Designing an antibody Fv against a DUF6968 domain-containing protein

Target, a DUF6968 domain-containing protein from Gammaproteobacteria (possibly one domain of it): MMPKIEEVRDIIATRELVYISSSGEREKATIEIGKPYQIENEAYVCPYRVGSLSYEHIYGSVGIDSFQALELSLKTMEAELIYWVRKKGGSFEFLGEPGTGLEKNA

Starting binder: VH: EVQLLESGGGLVQPGGSLRLSCAASGFRYRFFPMAWVRQAPGKGLEWVSRIISVFNNIHYADSVKGRFTISRDNSKNTLYLQMNSLRAEDTAVYYCAGTDWYPPNFVGGGLDLYSDHWGQGTLVTVSS VL: DIQMTQSPSSLSASVGDRVTITCRASQSADDFLAWYQQKPGKAPKLLIYKEALLHTGVPSRFSGSGSGTEFSLTISGLQPDDFATYYCQQTNSDPWTFGQGTKVEIK

Co-folded model of the target and the binder:
Amino acid sequence: MMPKIEEVRDIIATRELVYISSSGEREKATIEIGKPYQIENEAYVCPYRVGSLSYEHIYGSVGIDSFQALELSLKTMEAELIYWVRKKGGSFEFLGEPGTGLEKNA
Amino acid sequence: EVQLLESGGGLVQPGGSLRLSCAASGFRYRFFPMAWVRQAPGKGLEWVSRIISVFNNIHYADSVKGRFTISRDNSKNTLYLQMNSLRAEDTAVYYCAGTDWYPPNFVGGGLDLYSDHWGQGTLVTVSS
Amino acid sequence: DIQMTQSPSSLSASVGDRVTITCRASQSADDFLAWYQQKPGKAPKLLIYKEALLHTGVPSRFSGSGSGTEFSLTISGLQPDDFATYYCQQTNSDPWTFGQGTKVEIK
């Protein structure tokens, strides 16, 4: 089992969202991707964070190289935001429009 | 295109051995989780074993523990299942299954694993 | 081990019907539950992962819900292609157990 990632250190990209709770309260939400780094067996981890003051997941995707690890973290972040809404209710806005801007399968 | 191709099934007597192979192609992720799932004729799916080779993390169903060994040859991108001390109840179609992405929850919680790629299956018949 | 119990074991339905299949875990599977569709002589096909997330290419008439110990798969507006056997699988803890299956047959 991999050790828990406690923080995203070398941030390479971010996006700010607005999380709107089921009661209509608005709070800032952030998604962050860090620089992929090498681990045992020459695999790579791309750390990422989705969160706000009231919600936080910090994980990483593992890939055969740094490009794959990054690609997987981008796919996984979309799923994590959907999961956030699934568990906590509410919705996201990006730049005043509904959604997160991460919808890739259209 | 991702493809999984099982081989090595056949007829074997109780107490015998077989080795199943699963050749993987088109996967971008040589270290991704893979599993064996079996289905006895007319029955449901039964998870047999899985390997997460990046972490050398292997697990078996209790019904096969001590008799079956899962392994993976990364240079050949091939998954194996060595089946020893076979019993009649091991008769089934054996599927190789895997995913082309690494689930994020692996690092800090439960596993968000699913099998979005499956082979055609190989039949193992254990009969006297 | 987490035992998964599906109900019903079979059902008959017509095209256009709404059907619901349930899956109960003997202890919490948290949100680590998947649903598969299998047709005779074919390998299973992933429909839903993480209890409610649709796998790529799966029609929106499929939906999943639940958490912890009780989960459901709903098909709204059943189509001819949907007559199959459905399995849930938990991956919260090893062994990654399947439910026994639910066969959906044409009425």

Binder residues are marked HC (heavy chain) or LC (light chain), and unmarked residues belong to the target. Numbering is sequential along each chain and follows no antibody scheme. Every structure and every effect on binding here is computed, not measured.

The site spans strands, loops and a helical face. Initially, HC F55 lies against target M2, I39 and V62, HC F31 covers I64, and HC V54 makes a backbone hydrogen bond to N41. On the helical face, HC W101 meets K75 and T76, LC K50 forms a salt bridge with E80, LC L53 touches I82, and LC D31 hydrogen-bonds to Y83. Each variant is compared with the working design, the best one so far.

1. Q: Is P to I at HC position 104 likely to hurt the interaction? A: No, it is predicted to help. This CDR-H3 proline rests on target T76. With isoleucine the pose shifts, and the residue packs against V62 and makes a backbone-to-backbone hydrogen bond with G60. Proline lacks a backbone NH, so replacing it plausibly lets the loop pair with the target strand. HC F31, HC I52 and HC F55 gain contacts with A43, M2 and P3 respectively, while HC V107 leaves M2 and I5. This becomes the working design.

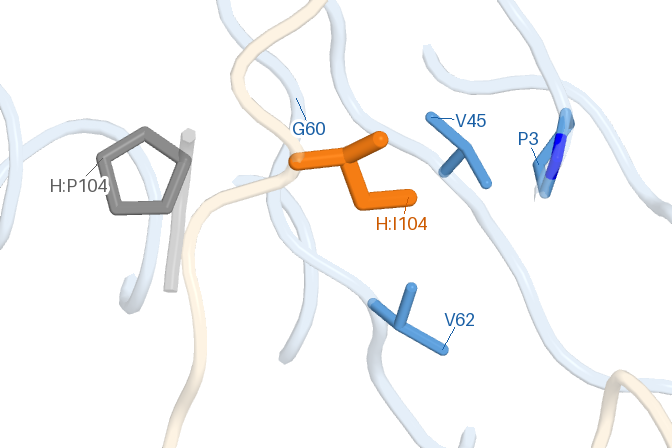
P to I at HC 104, with the old side chain overlaid in gray, the new one in orange, and target P3, V45, G60 and V62 in blue. Dashes in these pictures mark polar contacts in a single prediction; the text counts only contacts that most of the models share.

2. Q: What would you expect from F to H at HC position 31? A: Expect roughly unchanged binding. In CDR-H1, phenylalanine touches target N41, A43, G63 and I64. Histidine keeps only N41 but hydrogen-bonds to its backbone, which may offset the lost packing. Phenylalanine stays.

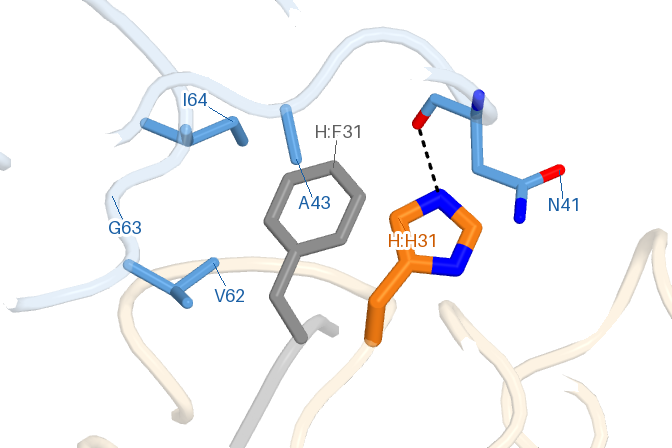
F to H at HC 31, beside target N41, A43, G63 and I64.

3. Q: How would F to L at HC position 27 affect the interaction? A: It is predicted to make little difference. Neither side chain holds a contact with the target, so this CDR-H1 position probably contributes little directly. The change is dropped.

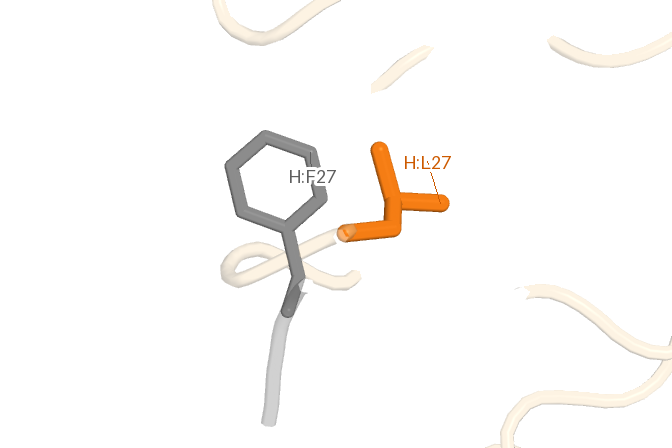
F to L at HC 27, with no target residue near enough to draw.

4. Q: Could you tell me whether F to M at HC position 32 is likely to hurt? A: No, predicted binding stays about the same. This CDR-H1 residue has no lasting target contact before or after, and either hydrophobic side chain seems acceptable. The working design keeps phenylalanine.

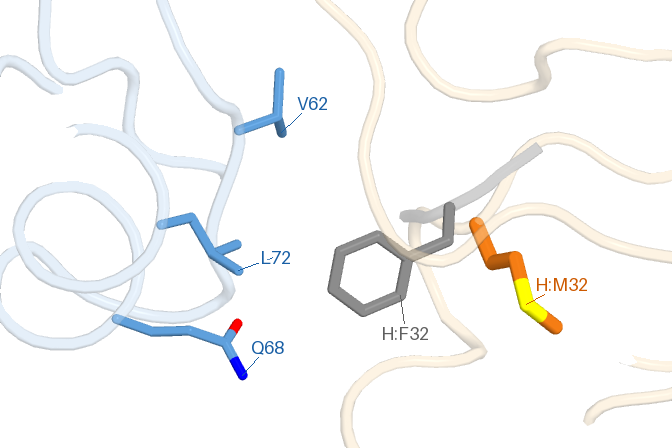
F to M at HC 32, with target V62, Q68 and L72.

5. Q: What would you expect from R to S at HC position 28, N to I at HC 105 and D to Y at HC 112 together? A: Expect stronger binding. HC 28, in CDR-H1, stays off the target. In CDR-H3, HC I105 keeps the asparagine's contact with target Y59 and adds T76. HC D112 sits near the similarly charged E80, whereas tyrosine is neutral and just grazes Y59. Added packing and less repulsion may outweigh a lost salt bridge between LC D31 and K87, though no change is tested alone. All three carry forward.

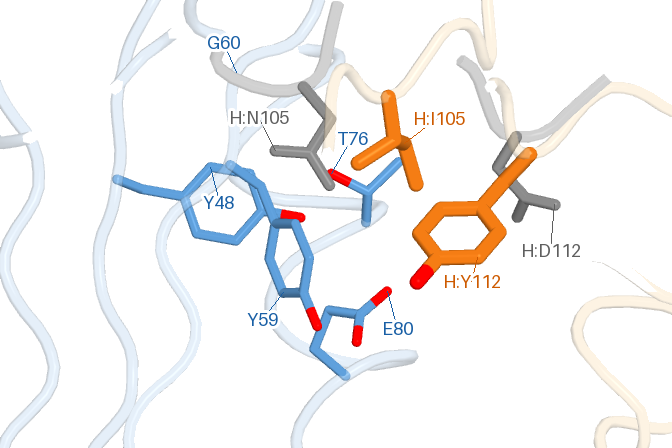
N to I at HC 105 and D to Y at HC 112, near target Y59, T76 and E80.

6. Q: How would I to L at HC position 104 affect the interaction? A: The modelled binding hardly moves. Isoleucine now only brushes target G60, S61 and V62. Leucine packs against V62, while HC Y102 gains contact with T76 and a hydrogen bond to E80. These additions bring no clear benefit, suggesting that either aliphatic residue serves. Isoleucine stays.

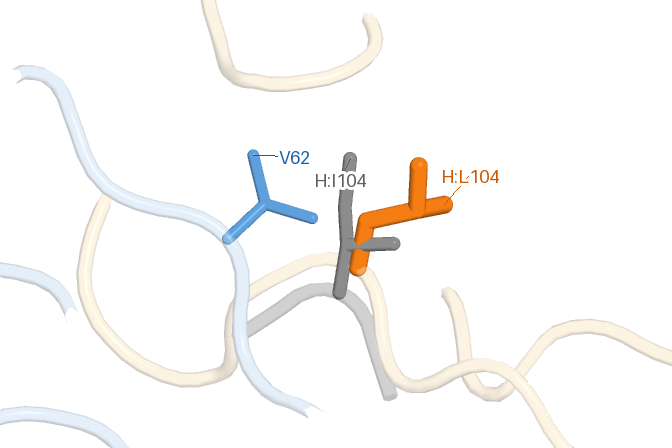
I to L at HC 104, beside target V62.

7. Q: Is N to S at HC position 56 likely to hurt the interaction? A: Yes, it is predicted to weaken it. The CDR-H2 asparagine grazes target N41, and the shorter serine makes no consistent contact. So faint a contact does not readily explain the loss. Asparagine is retained.

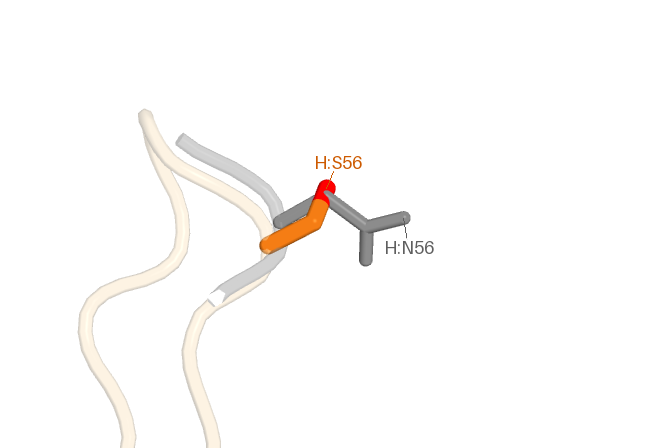
N to S at HC 56, with no target residue close enough to show.

8. Q: What would you expect from I to F at HC position 52, Y to W at HC 102, L to Y at HC 111 and L to I at LC 53? A: Expect much weaker binding. The enlarged HC residues keep their partners: target M2 for HC 52 in CDR-H2 and HC 111 in CDR-H3, and V62 for HC 102. In CDR-L2, LC L53 lies across A79, I82 and Y83, but isoleucine scarcely reaches A79. Lost helix packing or crowding around M2 could be responsible, and this variant cannot separate them. None is kept.

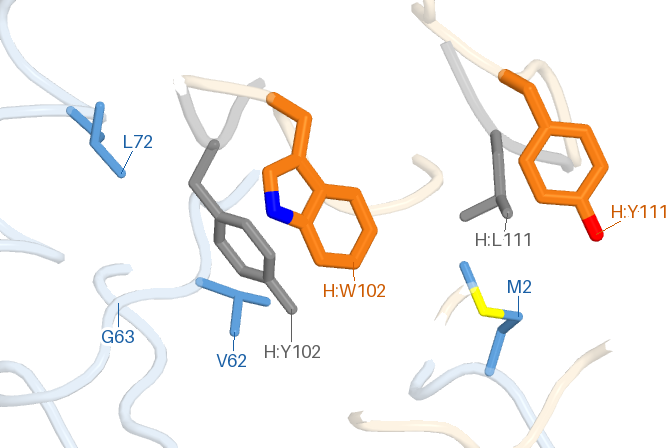
Y to W at HC 102 and L to Y at HC 111, with target M2, V62, G63 and L72.

9. Q: How would Y to K at HC position 112, K to E at LC 50 and L to D at LC 53 affect the interaction? A: They are predicted to weaken it greatly. Beforehand, LC K50 forms a salt bridge with target E80, hydrogen-bonds to Y59 and leans on Y83. LC L53 covers A79, I82 and Y83, and HC Y112 skims Y59. The variant cannot be placed reliably, so its contacts are unknown. An acid facing E80 and another on a hydrophobic patch are plausible causes. All three are discarded.

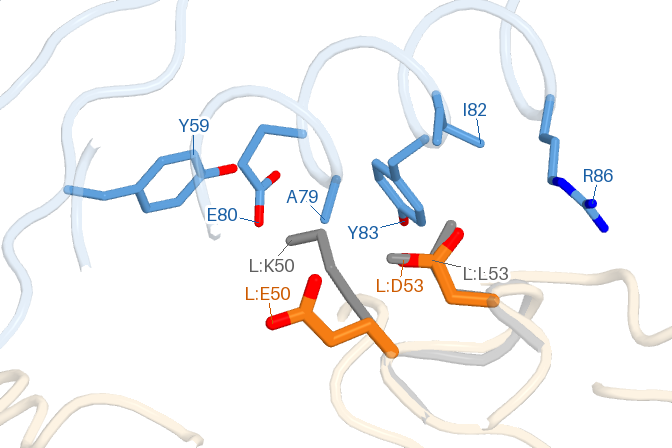
K to E at LC 50 and L to D at LC 53, overlaid on the earlier pose with target Y59, A79, E80, I82 and Y83.

10. Q: Are F to Y at HC position 31, N to Y at HC 56, I to F at HC 104 and E to S at LC 51 likely to hurt? A: Yes, predicted binding falls. HC 31 still meets target I64, but HC 56 and HC 104 lose their light contacts. LC E51 hydrogen-bonds to Y83 and forms a salt bridge with K87, while serine offers only a hydrogen bond to K87. HC V54 also loses its bond to N41, and HC F55 leaves P3. Any of these losses could contribute. The working design stands.

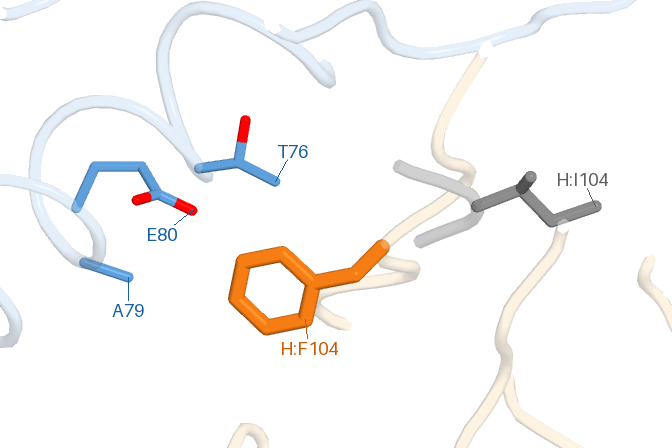
I to F at HC 104, with target T76, A79 and E80.

11. Q: What would you expect from A to V at LC position 52? A: Expect stronger binding. This CDR-L2 alanine touches only target R86. Valine packs against Y83 as well and makes a backbone hydrogen bond to R86. Its extra carbons probably fill space against the helix, outweighing the contacts LC E51 loses with Y83. Valine carries forward.

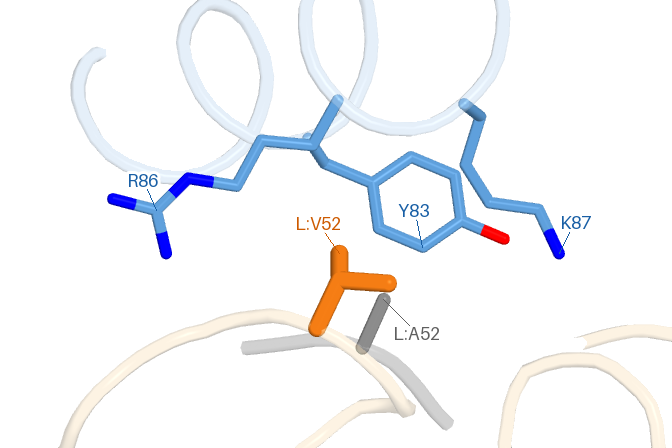
A to V at LC 52, beside target Y83, R86 and K87.

12. Q: How would F to W at HC position 55 affect the interaction? A: Computed binding is about the same. The CDR-H2 phenylalanine sits against target M2, P3 and I39. Tryptophan trades I39 for V62 and hydrogen-bonds to E40 and the M1 backbone. Such bonds may add little where they compete with water. Phenylalanine remains.

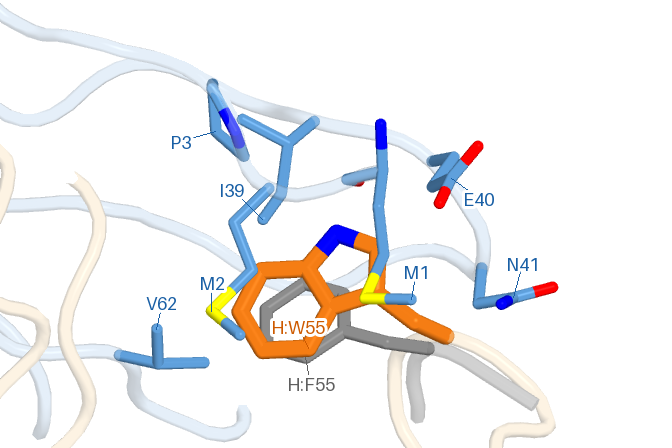
F to W at HC 55, among target M1, M2, P3, I39, E40 and V62.

13. Q: Could you tell me whether F to L at HC position 31 is likely to hurt? A: No, binding is expected to stay level. Leucine preserves the packing against target A43 and I64 and adds G63, so an aromatic ring seems unnecessary here. The change is not adopted.

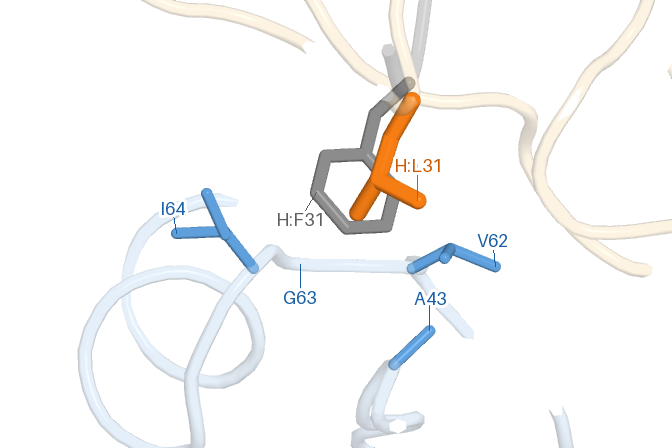
F to L at HC 31, with target A43, V62, G63 and I64.

14. Q: What would you expect from F to E at HC position 106? A: Expect stronger binding. The CDR-H3 phenylalanine lies against target M2, P3 and K4, whereas glutamate merely brushes I58. Packing is lost, so the contacts do not explain the gain. Glutamate joins the working design.

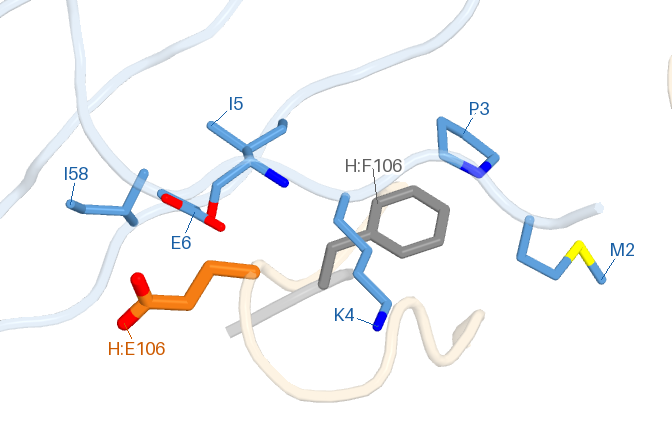
F to E at HC 106, with target M2, P3, K4 and I58.

15. Q: How would F to I at HC position 31, P to V at HC 103, G to D at HC 108 and N to K at LC 92 affect the interaction? A: They are predicted to strengthen it. HC I31 keeps target A43 and I64 and adds V62 and G63. In CDR-H3, HC 103 still grazes G60 and S61, and HC 108 still grazes K4. LC 92, in CDR-L3, stays out of contact. Broader hydrophobic packing may help, but the credit belongs to the group. All four are kept.

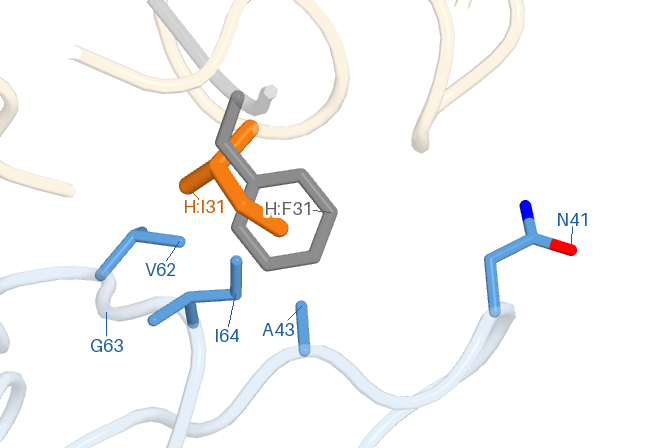
F to I at HC 31, beside target A43, V62, G63 and I64.

The best design overall is variant 15, which also carries the changes from variants 1, 5, 11 and 14. Its interface is modelled with confidence, and its predicted binding is far better than that of the start.

Final binder: VH: EVQLLESGGGLVQPGGSLRLSCAASGFSYRIFPMAWVRQAPGKGLEWVSRIISVFNNIHYADSVKGRFTISRDNSKNTLYLQMNSLRAEDTAVYYCAGTDWYVIIEVDGGLYLYSDHWGQGTLVTVSS VL: DIQMTQSPSSLSASVGDRVTITCRASQSADDFLAWYQQKPGKAPKLLIYKEVLLHTGVPSRFSGSGSGTEFSLTISGLQPDDFATYYCQQTKSDPWTFGQGTKVEIK

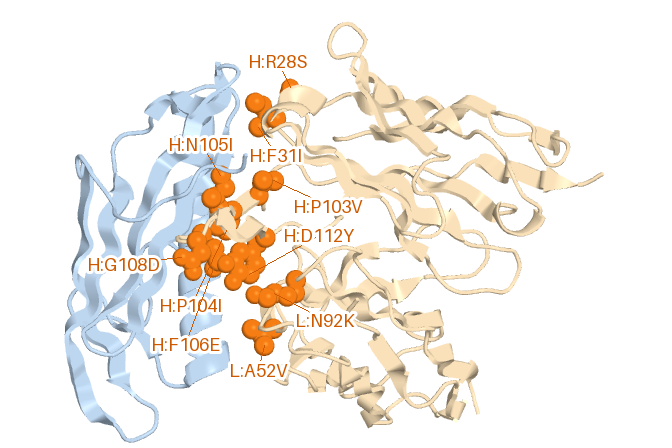
The final complex, with the target pale blue, the binder pale orange and side chains that differ from the start as orange spheres.

What does this target want? On the helical face, the predictions favor complementary charges beside aliphatic packing: positive LC K50 for target E80, negative LC E51 for K87, LC V52 against Y83, R86 and K87, and LC L53 across A79, I82 and Y83. HC W101 covers T76, while HC Y102 and LC D31 hydrogen-bond to E80 and Y83 respectively.

On the strands and loops, they favor hydrophobic side chains: HC I31 over A43 and V62 to I64, an aromatic at HC 55 against M2 and P3, and HC I105, which ends up against P3 and I5. They also prefer isoleucine or leucine to proline at HC 104 and, for unclear reasons, glutamate at HC 106 and asparagine at HC 56.

The predictions argue against acids near E80 or the hydrophobic helix patch, and against adding several bulky aromatics at once, although both warnings rest on combined changes.